# Reading a nanobody interface on a FAS1-like dehydratase domain

The target is a FAS1-like dehydratase domain-containing protein from Candidatus Lokiarchaeota. Its binding site spans helices, a loop and several strands, and the binder is a nanobody that reaches it with three loops, CDR1, CDR2 and CDR3. Every structure and binding outcome here is a computational prediction, with no assay behind it.

Target sequence: MEPEEVKKNADFLVKNLAGKEVQGSATVNVRYKTLVGFAKVYGITDPKYVGPEEEGIIACHAFANNFTIKALYKLLLGMKLIQDGIERPFMLNVGKLLHGGQKYDWEGCVDVKPGDKLKIFAKWGKVWVVEKNMVLFAELFVSVKNQNSELVCKPTVIVAVRPGGY

Starting nanobody: QVQLQESGGGLVQAGGSLRLSCAASGTTDNISEMGWYRQAPGKEREFVAAINYFGFTDYADSVKGRFTISRDNAKNTVYLQMNSLKPEDTAVYYCAVIQLGGGEGEIFEYWGQGTQVTVSS

In silico complex, binder last:
């Protein structure tokens, strides 16, 4: 991709994404074995997180990394934009995708349990380019709700895309 | 700080295979991408392959189908399986790591010292 095209796409994205909702949602089905397996990788032994299925468990907070990140990036991979009257994908090359980290807000959130069906929604925050290397950075404000429309997690995610990926 | 240790280079006949390894140590939190670059004598350093935190890969056109990059997150180690090697693959191969900083979109790049790969005809 030529430098002029990279700059054109960067300028468009910086100007046009911030504050917009990502169209659609992603869905994650929560399974008992996935919750327990994940908690055990983190060395968790408390039966609240790793007990028998028939006794009921909840997800440890670290499990949010599992359902937020994969689902968010699937949503972004399917995202399309209108640039200069032409429909284009947001993500041109997923190999150029970088992950900058995430923070979680649990206030007002209910626990995640086996059998839950989670829906992930996202909204763009700040979008900027570091001109030294033309890497595009963006904040994503994520809302995760269960099948009863109860909030289970409010992640803020930093994503980055190298030139050629946007 | 991140320190990188490459291994696996050497001399091999055309058509042969080598496997490069690069282990990252130090402050390895938030390593977003690990990859390989190479520099042949008299040429500029060029991209070979990268793998991000999610396992998505990117390859230079010259190595697609012959090289495979993989990553072991538990060991903070990246591998480059190089098959069907050609004399034109002869170069010093450098491991590279991208770590994203906080706050303002900082990117930190760390480089290994390089390992020589020589492919004889």
């Amino acid at each position: 991709m030529e430098p002029e095209e990279v700059k054109k796409n960067a300028d468009f994205l910086v100007k046009n994404l911030a504050g917009k909702e990502v169209q659609g949602s992603a869905t994650v089905n929560v399974r008992y074995k996935t919750l327990v397996g994940f908690a055990k990788v983190y060395g968790i032994t408390d039966p609240k997180y790793v007990g028998p299925e028939e006794e009921g468990i909840i997800a440890c907070h670290a499990f949010a990394n599992n359902f937020t990140i994969k689902a968010l990036y699937k949503l972004l991979l399917g995202m399309k934009l209108i640039q200069d009257g032409i429909e284009r994908p947001f993500m041109l090359n997923v190999g150029k995708l970088l992950h900058g980290g995430q923070k979680y807000d649990w206030e007002g959130c209910v626990d995640v349990k086996p059998g839950d069906k989670l829906k992930i929604f996202a909204k763009w925050g700040k979008v900027w380019v570091v001109e030294k290397n033309m890497v595009l950075f963006a904040e994503l404000f994520v809302s995760v709700k269960n099948q009863n429309s109860e909030l289970v997690c409010k992640p803020t995610v930093i994503v980055a895309v190298r030139p050629g990926g946007y | 700080q991140v320190q990188l240790q490459e291994s696996g280079g050497g001399l091999v006949q055309a058509g042969g295979s080598l496997r490069l390894s690069c282990a990252a140590s130090g402050t390895t939190d938030n390593i977003s991408e690990m990859g390989w670059y190479r520099q042949a004598p008299g040429k500029e350093r060029e991209f070979v392959a990268a793998i991000n935190y999610f396992g998505f890969t990117d390859y230079a056109d010259s190595v697609k189908g012959r090289f495979t990059i993989s990553r072991d997150n538990a060991k903070n180690t990246v591998y480059l399986q190089m098959n069907s090697l050609k004399p034109e693959d002869t170069a010093v191969y450098y491991c590279a790591v991208i770590q994203l900083g906080g706050g303002e979109g900082e990117i930190f790049e760390y480089w290994g010292q390089g390992t020589q790969v020589t492919v004889s005809s």

Numbering runs sequentially along each chain, rather than by an antibody scheme. Each step makes substitutions in the parent sequence, the best design so far, and is compared with it.

## CDR1 and CDR2 along the target's central loop

Step 1 combines F56L, D58F and G105L. In CDR2, Phe56 rests against the target's Leu77 and Val94, and Asp58 forms a salt bridge with its Lys96. Gly105 in CDR3 grazes target Trp128, Val130 and Phe137. The set is predicted to be deleterious and is dropped. No reliable pose emerges; the lost charge pair is one possible cause.

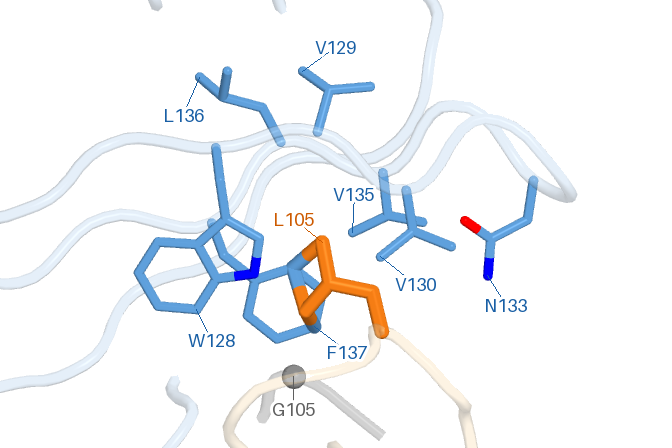
G105L near target Trp128, Val130 and Phe137, with the old side chain gray, the new one orange and target residues blue. These views use one predicted model apiece and draw its polar contacts as dashes; the description keeps to bonds found in a majority of the models.

Step 2 makes S32A, Y53S and G102Q. Ser32 in CDR1 touches target Leu98 and hydrogen-bonds to the backbone of His99, while the binder's Tyr53 and Gly102 have no consistent contacts. The variant ranks far better and becomes the parent sequence. Ala32 keeps the Leu98 contact, Ser53 brushes His99, and Gln102 finds no lasting partner. Smaller side chains may let the loops settle more closely, but the contacts do not explain the gain.

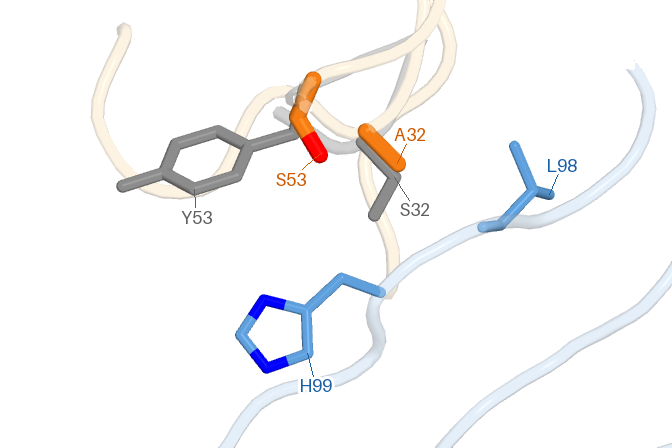
S32A and Y53S beside target Leu98 and His99.

Step 3 tries S53H, F54V and L100Q. Besides Ser53's light contact, this affects Phe54, nestled among target Ile69, Tyr73, Leu97 and His99, and CDR3's Leu100, lying on target Leu98 and Gly100. These substitutions are expected to hurt badly and are discarded. With no dependable pose, reduced hydrophobic packing is only a plausible explanation.

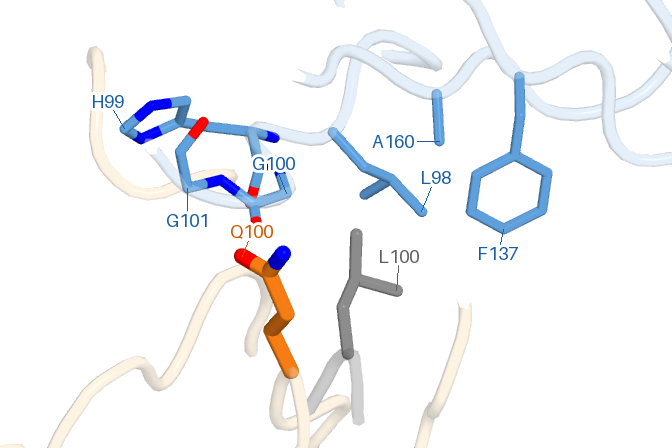
L100Q, overlaid on the earlier design's pose, near target Leu98, Gly100 and Phe137.

Step 4 is N52V alone. Asn52 in CDR2 hydrogen-bonds to the target backbone at Val94 and Leu97. The variant ranks far worse, so asparagine stays. The model cannot place the nanobody with confidence, probably because valine has no polar group to supply those bonds.

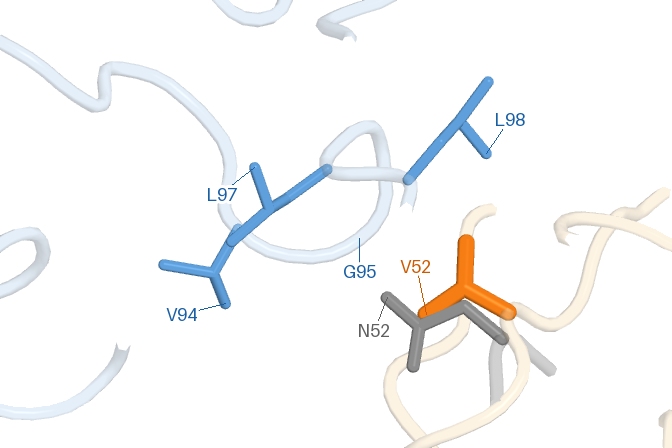
N52V beside target Val94, Gly95, Leu97 and Leu98.

Step 5 pairs E33T with F54W. Glu33 in CDR1 lies against target Leu98 and forms a salt bridge with Arg162, while Phe54 sits by the target's Tyr73. Together they are predicted to impair binding severely, and the parent sequence stands. The pose is uncertain. Threonine cannot make the salt bridge, but this step cannot separate the two effects.

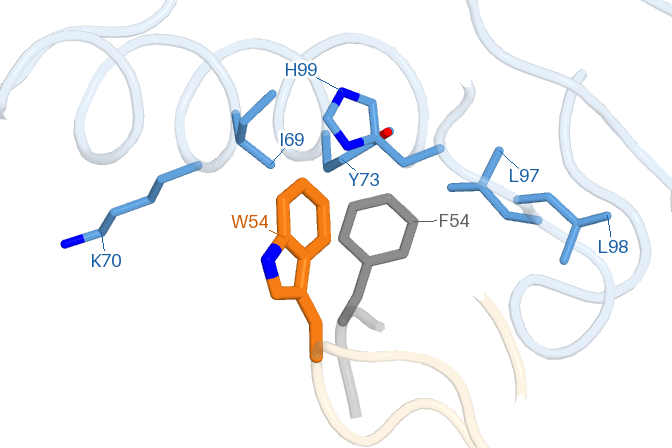
F54W, overlaid on the earlier design's pose, among target Ile69, Tyr73, Leu97 and His99.

Step 6 introduces E33D and E104P. Glu33 again holds target Arg162, and Glu104 in CDR3 leans on target Trp128, near the like-charged Glu139. The pair is predicted to be strongly deleterious and is set aside. No convincing complex forms. Aspartate keeps the charge but may be too short, or proline may distort CDR3.

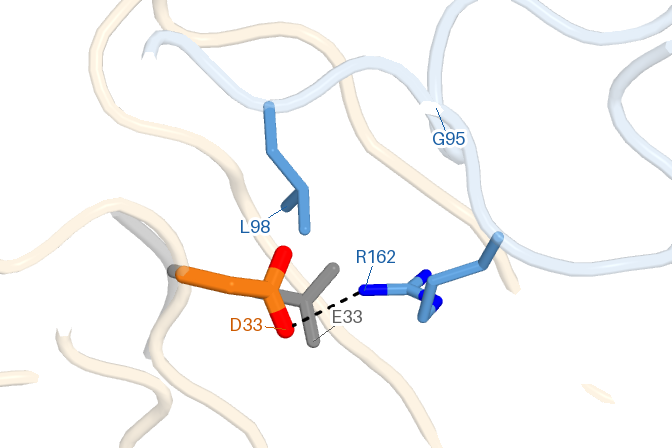
E33D near target Gly95, Leu98 and Arg162.

## CDR3 and the target's strands

Step 7 makes I98V and I107L, both in CDR3. The binder's Ile98 only skims the target's Leu98, while Ile107 covers target Val135 and Phe137. This pair is predicted to improve binding and is carried forward. Val98 now lightly touches Arg162, and Leu107 keeps both hydrophobic partners. A subtly better fit could be responsible, though the contacts change little.

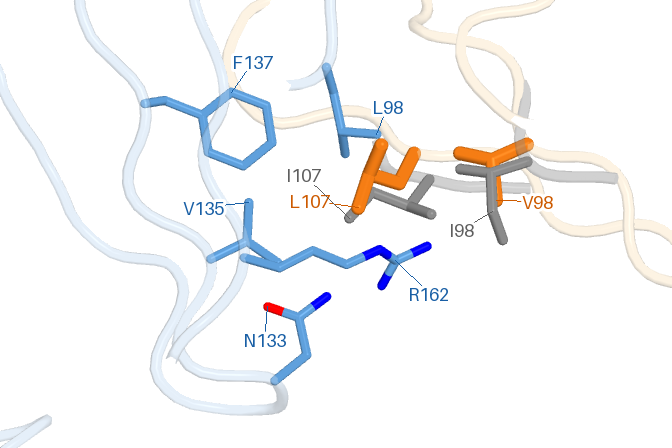
I107L and I98V near target Leu98, Val135, Phe137 and Arg162.

Step 8 combines E33A, N52V and G105I, replacing the binder's salt bridge to Arg162, its hydrogen bonds to the target backbone, and the glycine skirting Trp128. It ranks far worse and is not kept. There is no trustworthy pose. N52V was damaging alone, so little can be inferred about the other two.

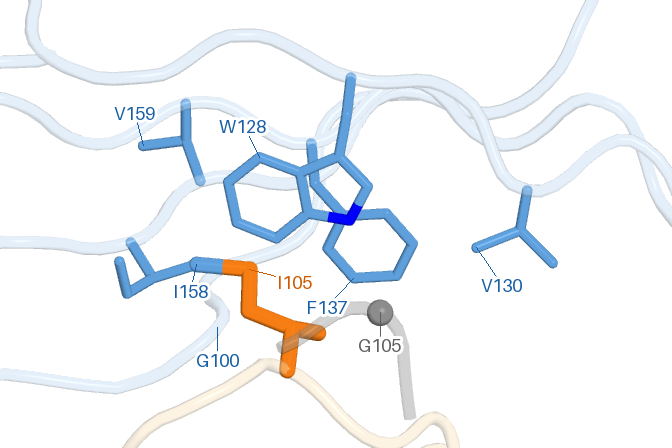
G105I near target Trp128, Val130 and Phe137.

Step 9, Q102G, restores glycine where the binder's Gln102 now just reaches target Lys103. It is predicted to be neutral, and the parent sequence keeps glutamine. Gly102 has no regular partner, and the binder's Glu104 loses both its Trp128 contact and a salt bridge to target Lys126. Those contacts therefore look dispensable, and the gain in step 2 more likely comes from position 32, 53 or both.

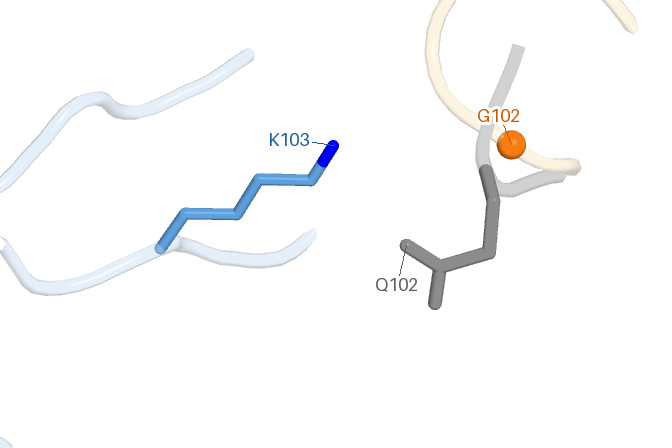
Q102G beside target Lys103.

Step 10 tests L107Y and E109Y. Leu107 sits on target Val135 and Phe137, and Glu109 lies at the fringe of target Arg162. The variant ranks far worse and is dropped. Tyr107 keeps both partners and adds Leu98, while Tyr109 makes no stable contact. Elsewhere, the binder's Phe56 gains target Tyr73 and its Leu100 gains Phe137. More contacts need not mean a better design: tyrosine may fit the hydrophobic patch poorly, or the negative charge near Arg162 may be missed.

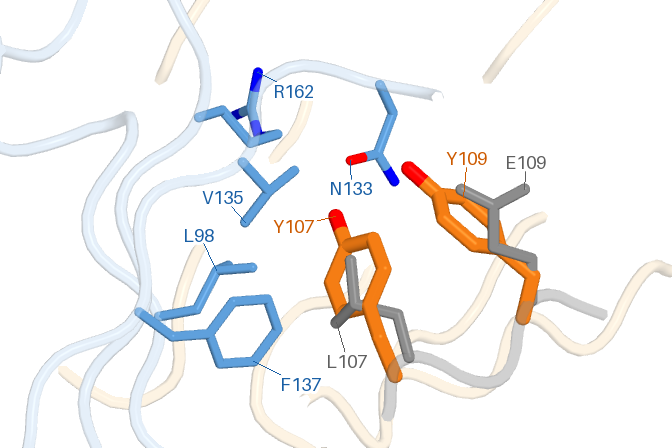
L107Y and E109Y near target Leu98, Val135, Phe137 and Arg162.

## The helical face and the flanking charge pairs

Step 11 brings N30Q, F54N and G105V. Asn30 in CDR1 touches target Gly100, Phe54 lies against the helix carrying Tyr73, and Gly105 skims the strands. The combination is expected to hurt greatly, leaving the parent sequence unchanged. No pose is well supported. A small polar residue among Phe54's largely hydrophobic neighbors is a reasonable suspect.

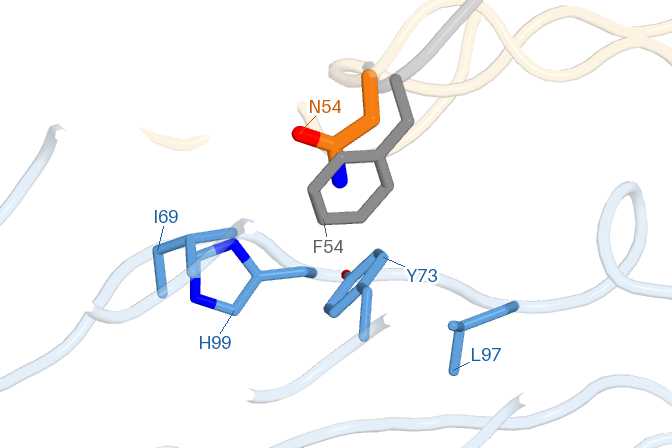
F54N among target Ile69, Tyr73, Leu97 and His99.

Step 12 makes E33M and D58Y. Glu33 pairs with target Arg162. Asp58 pairs with Lys96, touches Gly95 and hydrogen-bonds to Asn93. A large loss of binding is predicted, and neither substitution is retained. The nanobody has no clear placement, perhaps because both salt bridges are removed at once.

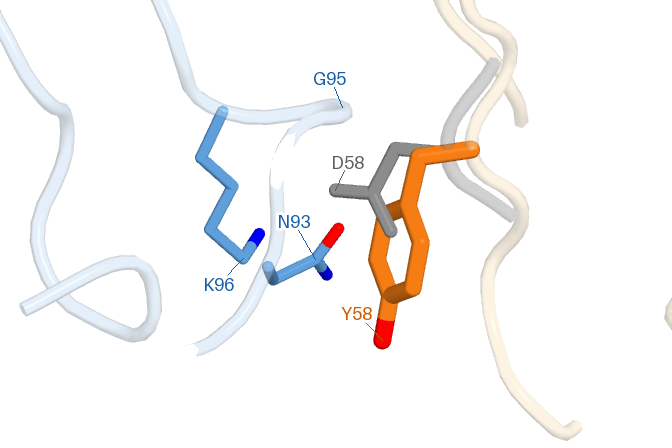
D58Y, overlaid on the earlier design's pose, by target Asn93, Gly95 and Lys96.

Step 13 couples E33Y, at the Arg162 salt bridge, with G105A, at the glancing contact with target Trp128, Val130 and Phe137. It ranks far worse and is discarded. The pose is again unresolved. Tyrosine lacks glutamate's charge, although even a methyl group at position 105 could disturb CDR3.

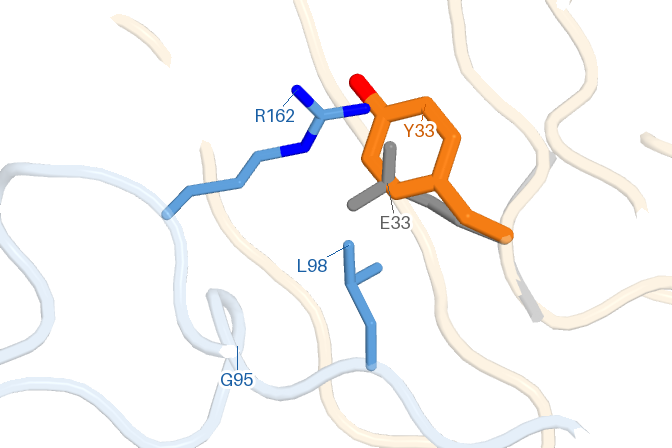
E33Y, overlaid on the earlier design's pose, near target Gly95, Leu98 and Arg162.

Step 14 applies F54W alone, where phenylalanine contacts target Ile69, Tyr73, Leu97 and His99. The substitution is predicted to be beneficial and joins the parent sequence. Trp54 trades Ile69 for Leu72, Leu76 and Leu77, keeps the other partners, and hydrogen-bonds to His99 and, through a backbone interaction, to Tyr73. The binder's Ala32 gains a contact with His99 and Phe56 one with Leu77, while Glu104 leaves Trp128. The larger ring probably fills this hydrophobic pocket better. That points to E33T as the problem in step 5, although the parent sequence has changed since.

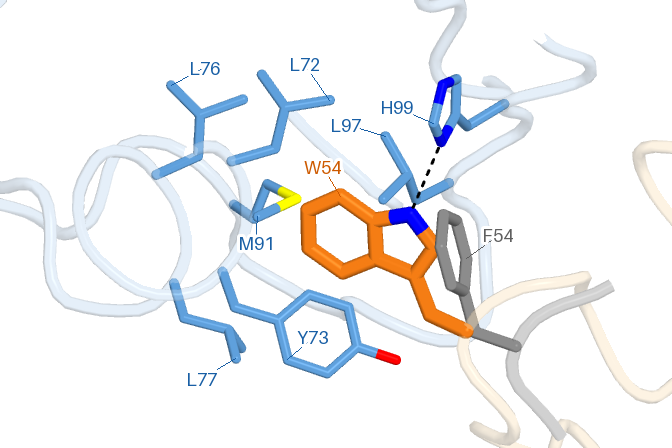
F54W among target Leu72, Tyr73, Leu76, Leu77, Leu97 and His99.

Step 15 tries F56L, L100W and E106I. Phe56 rests on target Leu77 and Val94, Leu100 fits against target Leu98, His99, Val159 and Ala160, and Glu106 grazes Phe137. The trio is predicted to impair binding sharply and is not adopted. It yields no credible pose. Tryptophan may crowd a snug site, and leucine may cover less surface than Phe56.

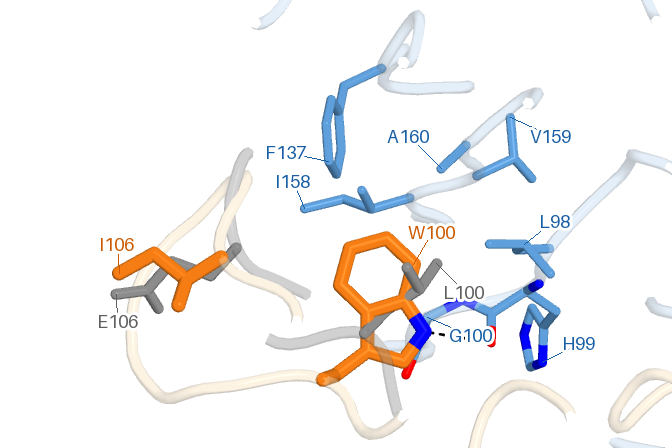
L100W and E106I near target Leu98, His99, Phe137, Val159 and Ala160.

## The whole interface

The best design is the one from step 14, carrying S32A, Y53S, F54W, I98V, G102Q and I107L. It ranks far better than the start, with a confidently predicted interface.

Final nanobody: QVQLQESGGGLVQAGGSLRLSCAASGTTDNIAEMGWYRQAPGKEREFVAAINSWGFTDYADSVKGRFTISRDNAKNTVYLQMNSLKPEDTAVYYCAVVQLGQGEGELFEYWGQGTQVTVSS

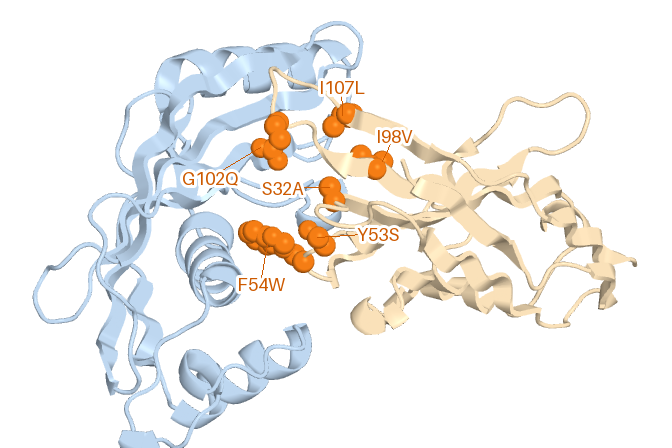
The final complex, with the target pale blue, the binder pale orange and side chains that differ from the start as orange spheres.

The predictions favor a binder that combines hydrogen bonds to the target's backbone with well-fitted hydrophobic side chains. The clearest evidence supports Asn52, bonding to target Val94 and Leu97, and Trp54, filling the pocket beside target Tyr73. Small residues at binder positions 32 and 53 appear to suit the surface near His99, whose backbone Ser53 bonds to in the final model. Phe56, Leu100 and Leu107 cover the neighboring hydrophobic patches, while position 102 accepts glutamine or glycine.

The predictions also favor keeping Glu33 opposite target Arg162 and Asp58 opposite Lys96. Every variant that replaces either, alters Gly105 or shrinks position 54 ranks worse, though always with other substitutions present. On that evidence, avoid removing the acidic partners, adding bulk at position 105, giving up the aromatic ring at position 54, or putting a nonpolar residue where Asn52 meets the target's backbone.